Changes to a minibinder against a HIT domain-containing protein

Target, a HIT domain-containing protein: MTVFEKIIKGEIPCNKVLENEDFLAFHDIAPKAPIHVLVIPKKFAKDFQQVSPQEMVGMTNFIQECAKTLGLDKNGYRIISNVGIDGGQEIPYLHFHLLGGAKLRWDNLAQNISEQQRLEEAKKGM

Starting binder: SSDDDKYTKKYILEMMRPNIKNMIKLAKAAKKGSSGMSAASIAYSLKNLRKQMAMLLKELKKLMSQ

Predicted structure:
Amino acid sequence: MTVFEKIIKGEIPCNKVLENEDFLAFHDIAPKAPIHVLVIPKKFAKDFQQVSPQEMVGMTNFIQECAKTLGLDKNGYRIISNVGIDGGQEIPYLHFHLLGGAKLRWDNLAQNISEQQRLEEAKKGM
Amino acid sequence: SSDDDKYTKKYILEMMRPNIKNMIKLAKAAKKGSSGMSAASIAYSLKNLRKQMAMLLKELKKLMSQ
């Protein structure tokens, strides 16, 4: 049983942002940005690969409402959902990171980008 | 699984720290008779924080007994 399932069951508290019948949003305990919110479905799905399109209709509306509630809708935000080991998924329960409140950087995300690949990409940008 | 328990334990510990800090702050406000909060408001807040702490300790005890 994941920590998210315990939070949904009310066994562990959270710093709630928004909740409806199907979704819950709460502040990440170790934020990576001035605003870092986790958005989860109450109906289990392991990851974004397994979630139904029907569920994502409600999730889309809920994330947009969270962003507006948090004051992120004007200046922008980033949404991340990690899938599998290469995506860096640590908790096997579908969650979206909603990040904002500052300018977000776009650094190298892959550990094994070769020197040659970086040089070839730089040449193309000229 | 042990990875689930590891993340759950970390979450519990990170929630307990600010909870304790807030309980101390409210206890001091009750002693001083703080002008910003009623005694009933302080008591209600302390009751809620104690309930949350009991939930966190219960879950932590389960994880440590395995």

All structures and changes in binding described here were computed, not measured.

The M15F+E59Y mutant was predicted to bind less strongly than the starting design. Met15, on the binder's first helix, had rested against target Pro13 and Ile29. Glu59, on the second helix, had formed a salt bridge with target Lys6 and touched target Glu11 and Ile12. Tyrosine could not supply that negative charge, but the mutant had no reliable modelled placement, and the two changes could not be separated.

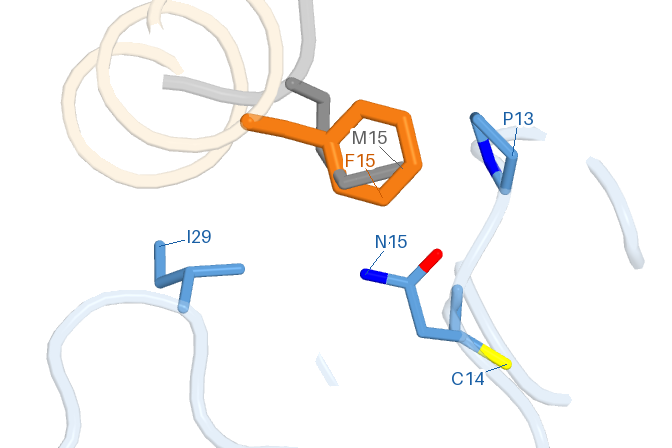
M15F near target Pro13, Cys14, Asn15 and Ile29, with the old side chain gray, the new one orange and target residues blue. Here and below, any dashes link polar atoms that lie close in one sampled model; the text goes by what most predictions agree on, which may be fewer bonds.

With E59N alone, the expected result was a loss of binding, and the binder's position was again uncertain. The shorter, neutral asparagine removed a like-charge clash with target Glu11 but also gave up the salt bridge to target Lys6. The attraction was presumably worth more than the repulsion cost.

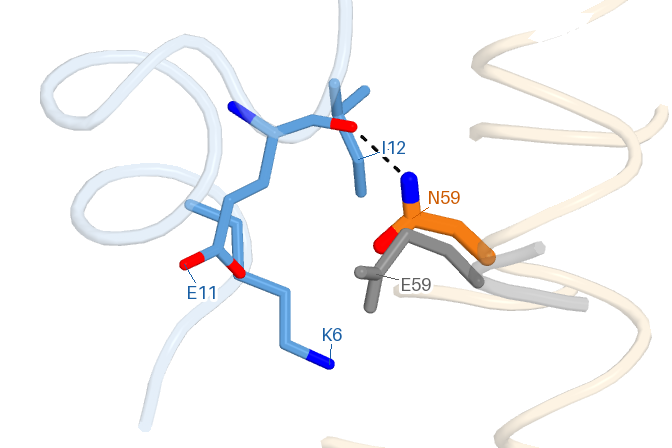
E59N beside target Lys6, Glu11 and Ile12.

Adding E14R+E59N to the starting design made predicted binding far weaker, with no dependable arrangement of the complex. Binder Glu14 had lain against target Ile29. Since E59N alone had cost less, arginine appeared to do further harm, perhaps through its length or its reversed charge.

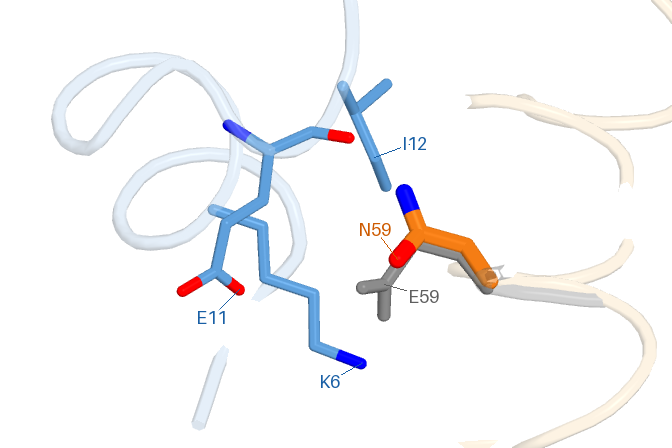
E59N, overlaid on the earlier design's pose, with target Lys6, Glu11 and Ile12.

The Y11F mutant was predicted to bind less strongly. Binder Tyr11 had nestled among target Val3, Ile7, Ile12 and Ile29 and hydrogen-bonded to the backbone of target Pro13. Phenylalanine kept the ring and dropped only the hydroxyl, yet the binder could no longer be placed with confidence. This suggested that the polar tip helped to locate the ring in an otherwise hydrophobic site.

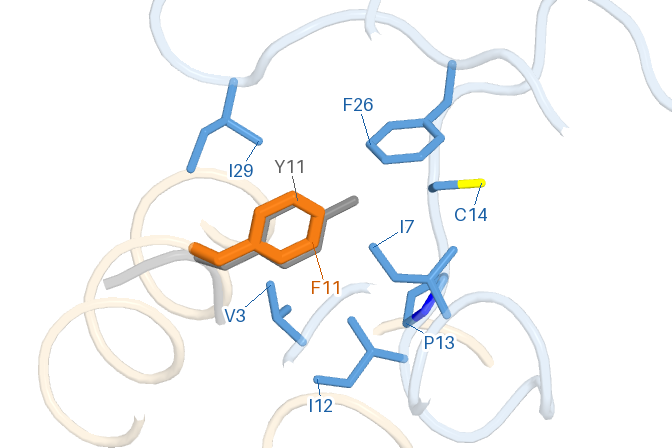
Y11F among target Val3, Ile7, Ile12, Pro13 and Ile29.

When the binder took on Y7Q+T8A, the computed result was a large loss of binding. On the first helix, Tyr7 had covered target Glu90 and Ile91, while Thr8 had met target Val3 and Lys6. Both replacements were smaller and may have left too little surface in contact. No trustworthy complex emerged to show which mattered more.

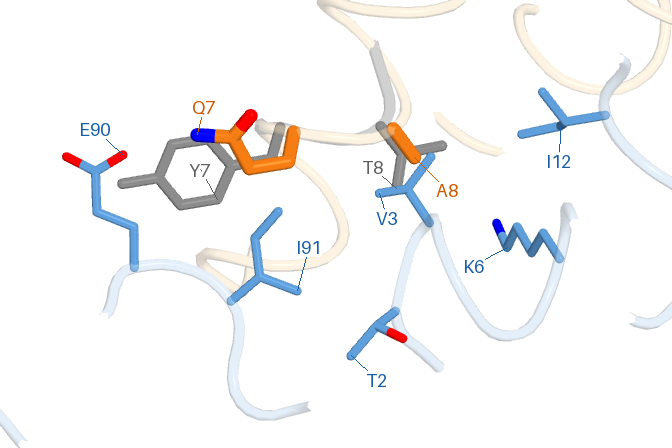
Y7Q+T8A, overlaid on the earlier design's pose, near target Val3, Lys6, Glu90 and Ile91.

Introducing A30L+A43L was expected to weaken binding. Neither alanine, one on each binder helix, had been in steady contact with the target, and the mutant's placement was unresolved, so contacts did not explain the loss. The bulkier leucines may have disturbed how the helices fitted together.

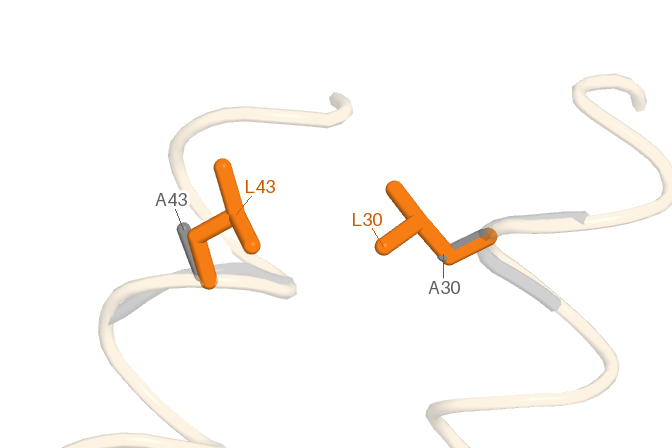
A30L+A43L, overlaid on the earlier design's pose, with no target residue close enough to draw.

The M15F+I20T mutant was predicted to bind more strongly, and it became the current lead. Binder Phe15 kept methionine's contacts with target Pro13 and Ile29 and also reached target Cys14 and Asn15. Binder position 20 had no lasting target contact with either side chain. A broad, flat ring lying along the target loop was the likelier source of the gain, although I20T could have contributed. The result also cast suspicion on E59Y in the earlier pairing with M15F.

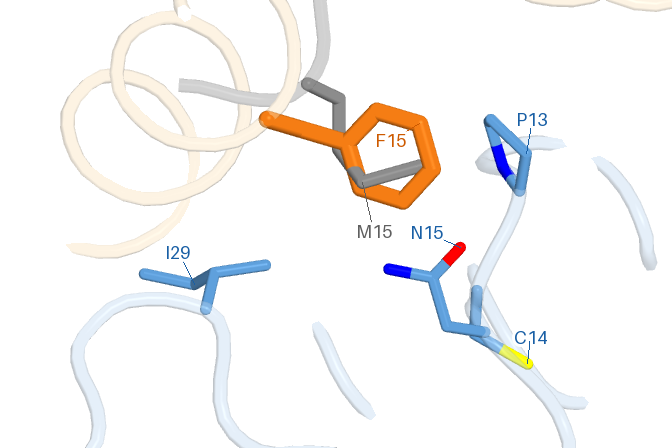
M15F against target Pro13, Cys14, Asn15 and Ile29.

With P18V added to the current lead, the modelled result was an improvement in binding, and this change was carried forward too. Binder Pro18 had made no consistent contact, whereas valine reached target Ile29. On the second helix, Gln52 gained a hydrogen bond to target Asn15, while Met55 drew away from target Glu11 and Ile12. The gain may have come from the new hydrophobic contact or from restoring a backbone NH, which proline lacks, to the first helix.

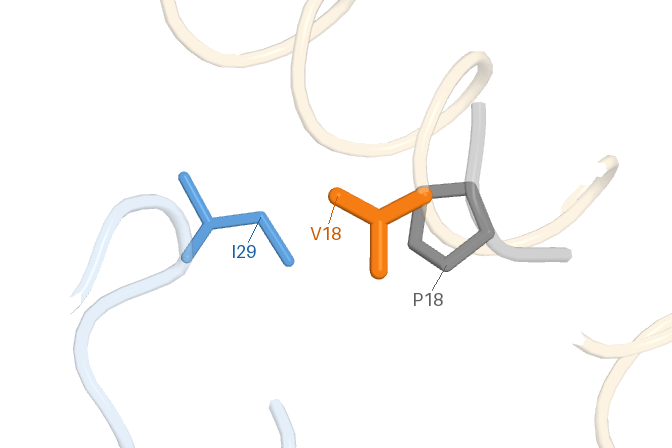
P18V next to target Ile29.

Adding E14K+Q52S made predicted binding far weaker than that of the current lead, and left the binder without a settled position. Binder Gln52 had touched target Pro13 and hydrogen-bonded to target Asn15, a reach that serine was probably too short to match. Lysine, like arginine before it, put a positive charge where binder Glu14 had met target Ile29. Either change could have been responsible.

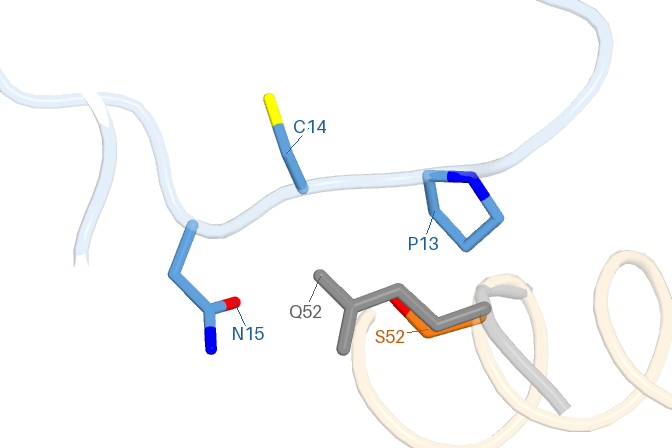
Q52S, overlaid on the earlier design's pose, with target Pro13, Cys14 and Asn15.

The E14V+F15M mutant was expected to bind much less strongly. Binder Val14 still touched target Ile29, but the return to methionine gave up the contact with target Cys14. Elsewhere, binder Tyr7 left target Ile91, binder Val18 left target Ile29, and binder Gln52 lost its bond to target Asn15. This fitted a preference for a ring at position 15, though valine's low helix propensity at position 14 may also have counted.

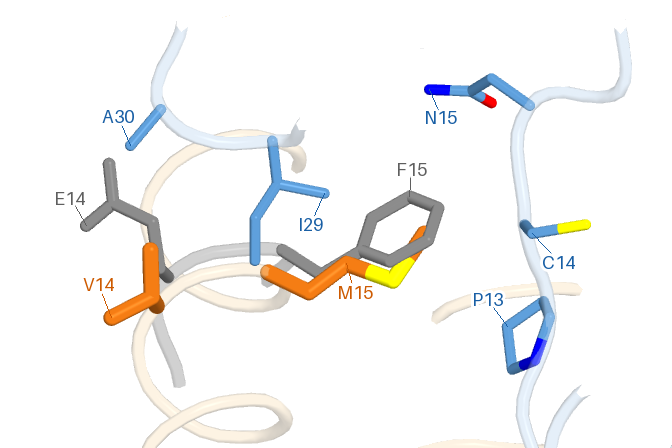
E14V+F15M near target Pro13, Cys14, Asn15, Ile29 and Ala30.

When the current lead took on T8S+E14D, the expected result was a large loss of binding. Each change shortened a side chain by one carbon while keeping its polar group. Binder Ser8 only grazed target Val3 and Lys6, and binder Asp14 hardly reached target Ile29. The binder shifted, and its Asp4 lost hold of target Met1 and Thr2, including a hydrogen bond to the Met1 backbone. The carbon portions of these polar residues apparently helped to seat the helix.

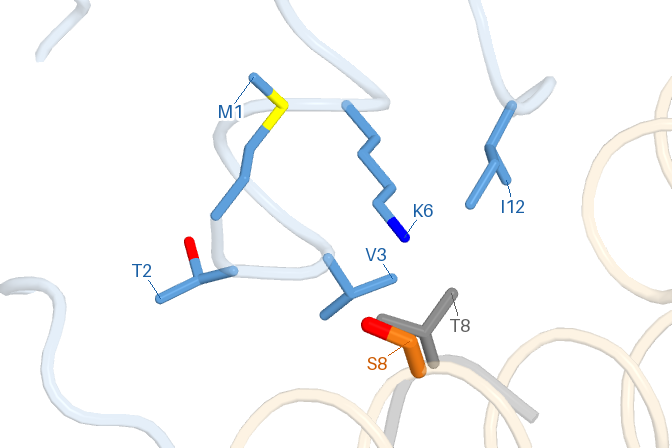
T8S near target Met1, Thr2, Val3, Lys6 and Ile12.

Introducing F15Y was predicted to weaken binding. Binder Tyr15 kept the ring's contacts with target Pro13, Cys14 and Ile29 and added a hydrogen bond to target Asn15, but binder Gln52 lost its own bond to that residue. In this setting the hydroxyl seemed merely to exchange one hydrogen bond for another, perhaps at the cost of shedding water.

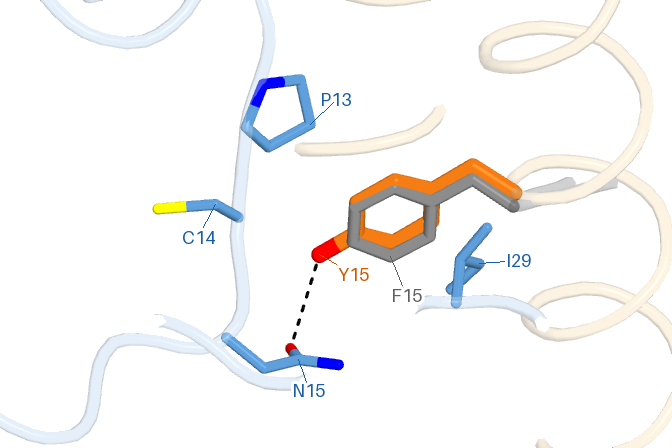
F15Y against target Pro13, Cys14, Asn15 and Ile29.

The T8W+E14L mutant was computed to bind far less strongly, and no convincing complex was found. Binder Thr8 had sat against target Val3, where tryptophan may have been too large to fit. Leucine might have been expected to suit target Ile29, which binder Glu14 had touched, but any benefit was hidden in the pair.

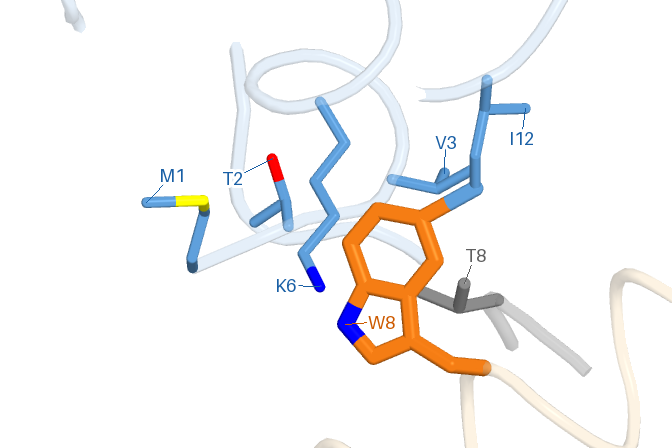
T8W near target Met1, Thr2, Val3, Lys6 and Ile12.

With K10A, the predicted result was essentially no change in binding, so the current lead stayed as it was. Neither lysine nor alanine at this first-helix position engaged the target steadily. The hydrogen bond between binder Gln52 and target Asn15 disappeared without an evident penalty, which suggested that its loss alone was a poor explanation for the weaker mutants.

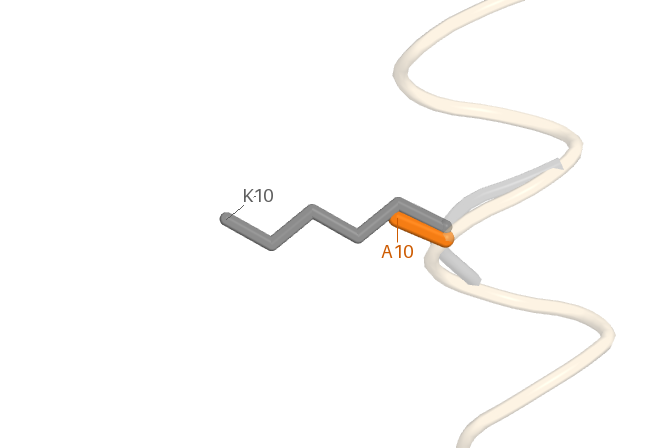
K10A, with no target residue close enough to draw.

Adding Y11R+F15V was expected to make binding far weaker, and the binder's location became uncertain. The pair removed both rings from the middle of the interface. Arginine brought a charge to the hydrophobic site that binder Tyr11 had filled among target Val3, Ile7, Ile12 and Ile29. Valine was probably too small to cover target Pro13, Cys14 and Ile29 as binder Phe15 had.

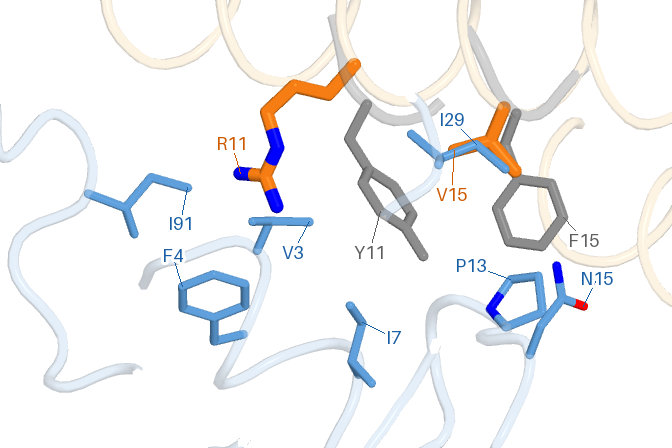
Y11R+F15V, overlaid on the earlier design's pose, near target Val3, Ile7, Pro13, Asn15 and Ile29.

The F15Q+V18T mutant was predicted to bind much less strongly. Binder Gln15 hydrogen-bonded to the backbone of target Pro13 and still touched target Ile29, as did binder Thr18, but the ring's packing against target Pro13 and Cys14 was gone. Binder Thr8 picked up target Lys6, and binder Gln52 lost its bond to target Asn15. Two more polar side chains seemed a poor match for this largely nonpolar surface, even with a new hydrogen bond.

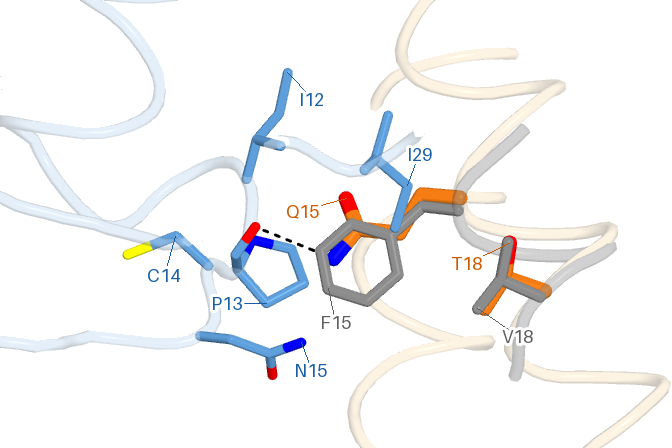
F15Q+V18T near target Ile12, Pro13, Cys14, Asn15 and Ile29.

When the current lead took on Y7Q+F15Y, the modelled result was an improvement in binding, and both changes were kept. Binder Gln7 traded tyrosine's packing on target Glu90 and Ile91 for a hydrogen bond to the Glu90 backbone. Binder Tyr15 lay on target Pro13 and Ile29, without reaching Cys14 or bonding to Asn15. Binder Thr8 regained target Lys6, while binder Val18 slipped off target Ile29. Because F15Y alone had weakened the same lead in the predictions, Y7Q appeared to make the difference, at least alongside Tyr15. That also pointed to T8A as a possible culprit in the earlier Y7Q pair, although that background had been different.

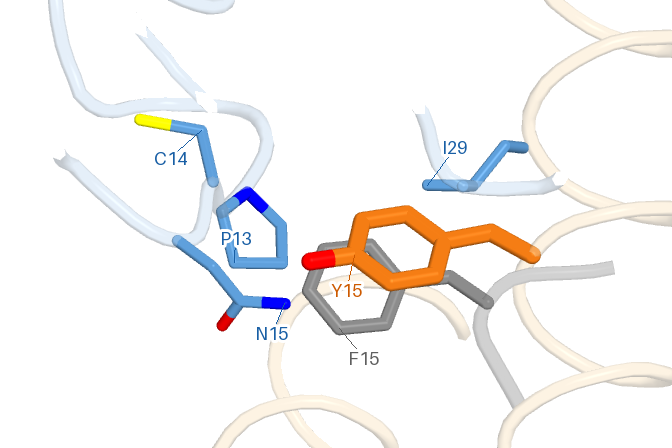
F15Y near target Pro13, Cys14, Asn15 and Ile29.

The best design overall carried Y7Q+M15Y+P18V+I20T. It was predicted to bind far more strongly than the starting design, and its interface was modelled with confidence.

Final binder: SSDDDKQTKKYILEYMRVNTKNMIKLAKAAKKGSSGMSAASIAYSLKNLRKQMAMLLKELKKLMSQ

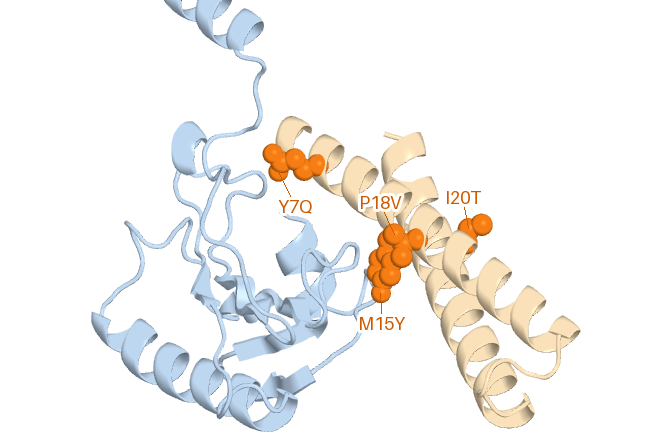
The whole final complex, with the target pale blue, the binder pale orange and the side chains that differ from the start as orange spheres.

The predictions favored a binder whose first helix laid aromatic rings over the target's hydrophobic patch of Val3, Ile7, Ile12, Pro13 and Ile29. Binder position 11 did best as tyrosine, although its hydrogen bond to target Pro13 was not evident in the final model. Position 15 favored phenylalanine or, together with Gln7, tyrosine. Binder Ile12 added packing against target Ile12, and valine was preferred to proline at binder position 18, even though its direct contact did not persist.

Around that core, the predictions favored polar side chains with the right reach: binder Asp4 at target Met1 and Thr2, Gln7 at the target Glu90 backbone, Thr8 at target Val3 and Lys6, and Glu14 along target Ile29. On the second helix, Gln52, Met55 and Leu56 covered target Pro13, and Glu59 supplied a negative charge for target Lys6.

The changes to avoid, by these predictions, were removing that charge, stripping the hydroxyl from binder Tyr11, and replacing the ring at position 15 with a smaller or flexible side chain. Every mutant that altered binder Thr8 or Glu14, or enlarged Ala30 and Ala43, also fared worse, though always with two changes at once. A new hydrogen bond did not reliably improve predicted binding, and the best design paired its polar contacts with rings kept over the hydrophobic patch.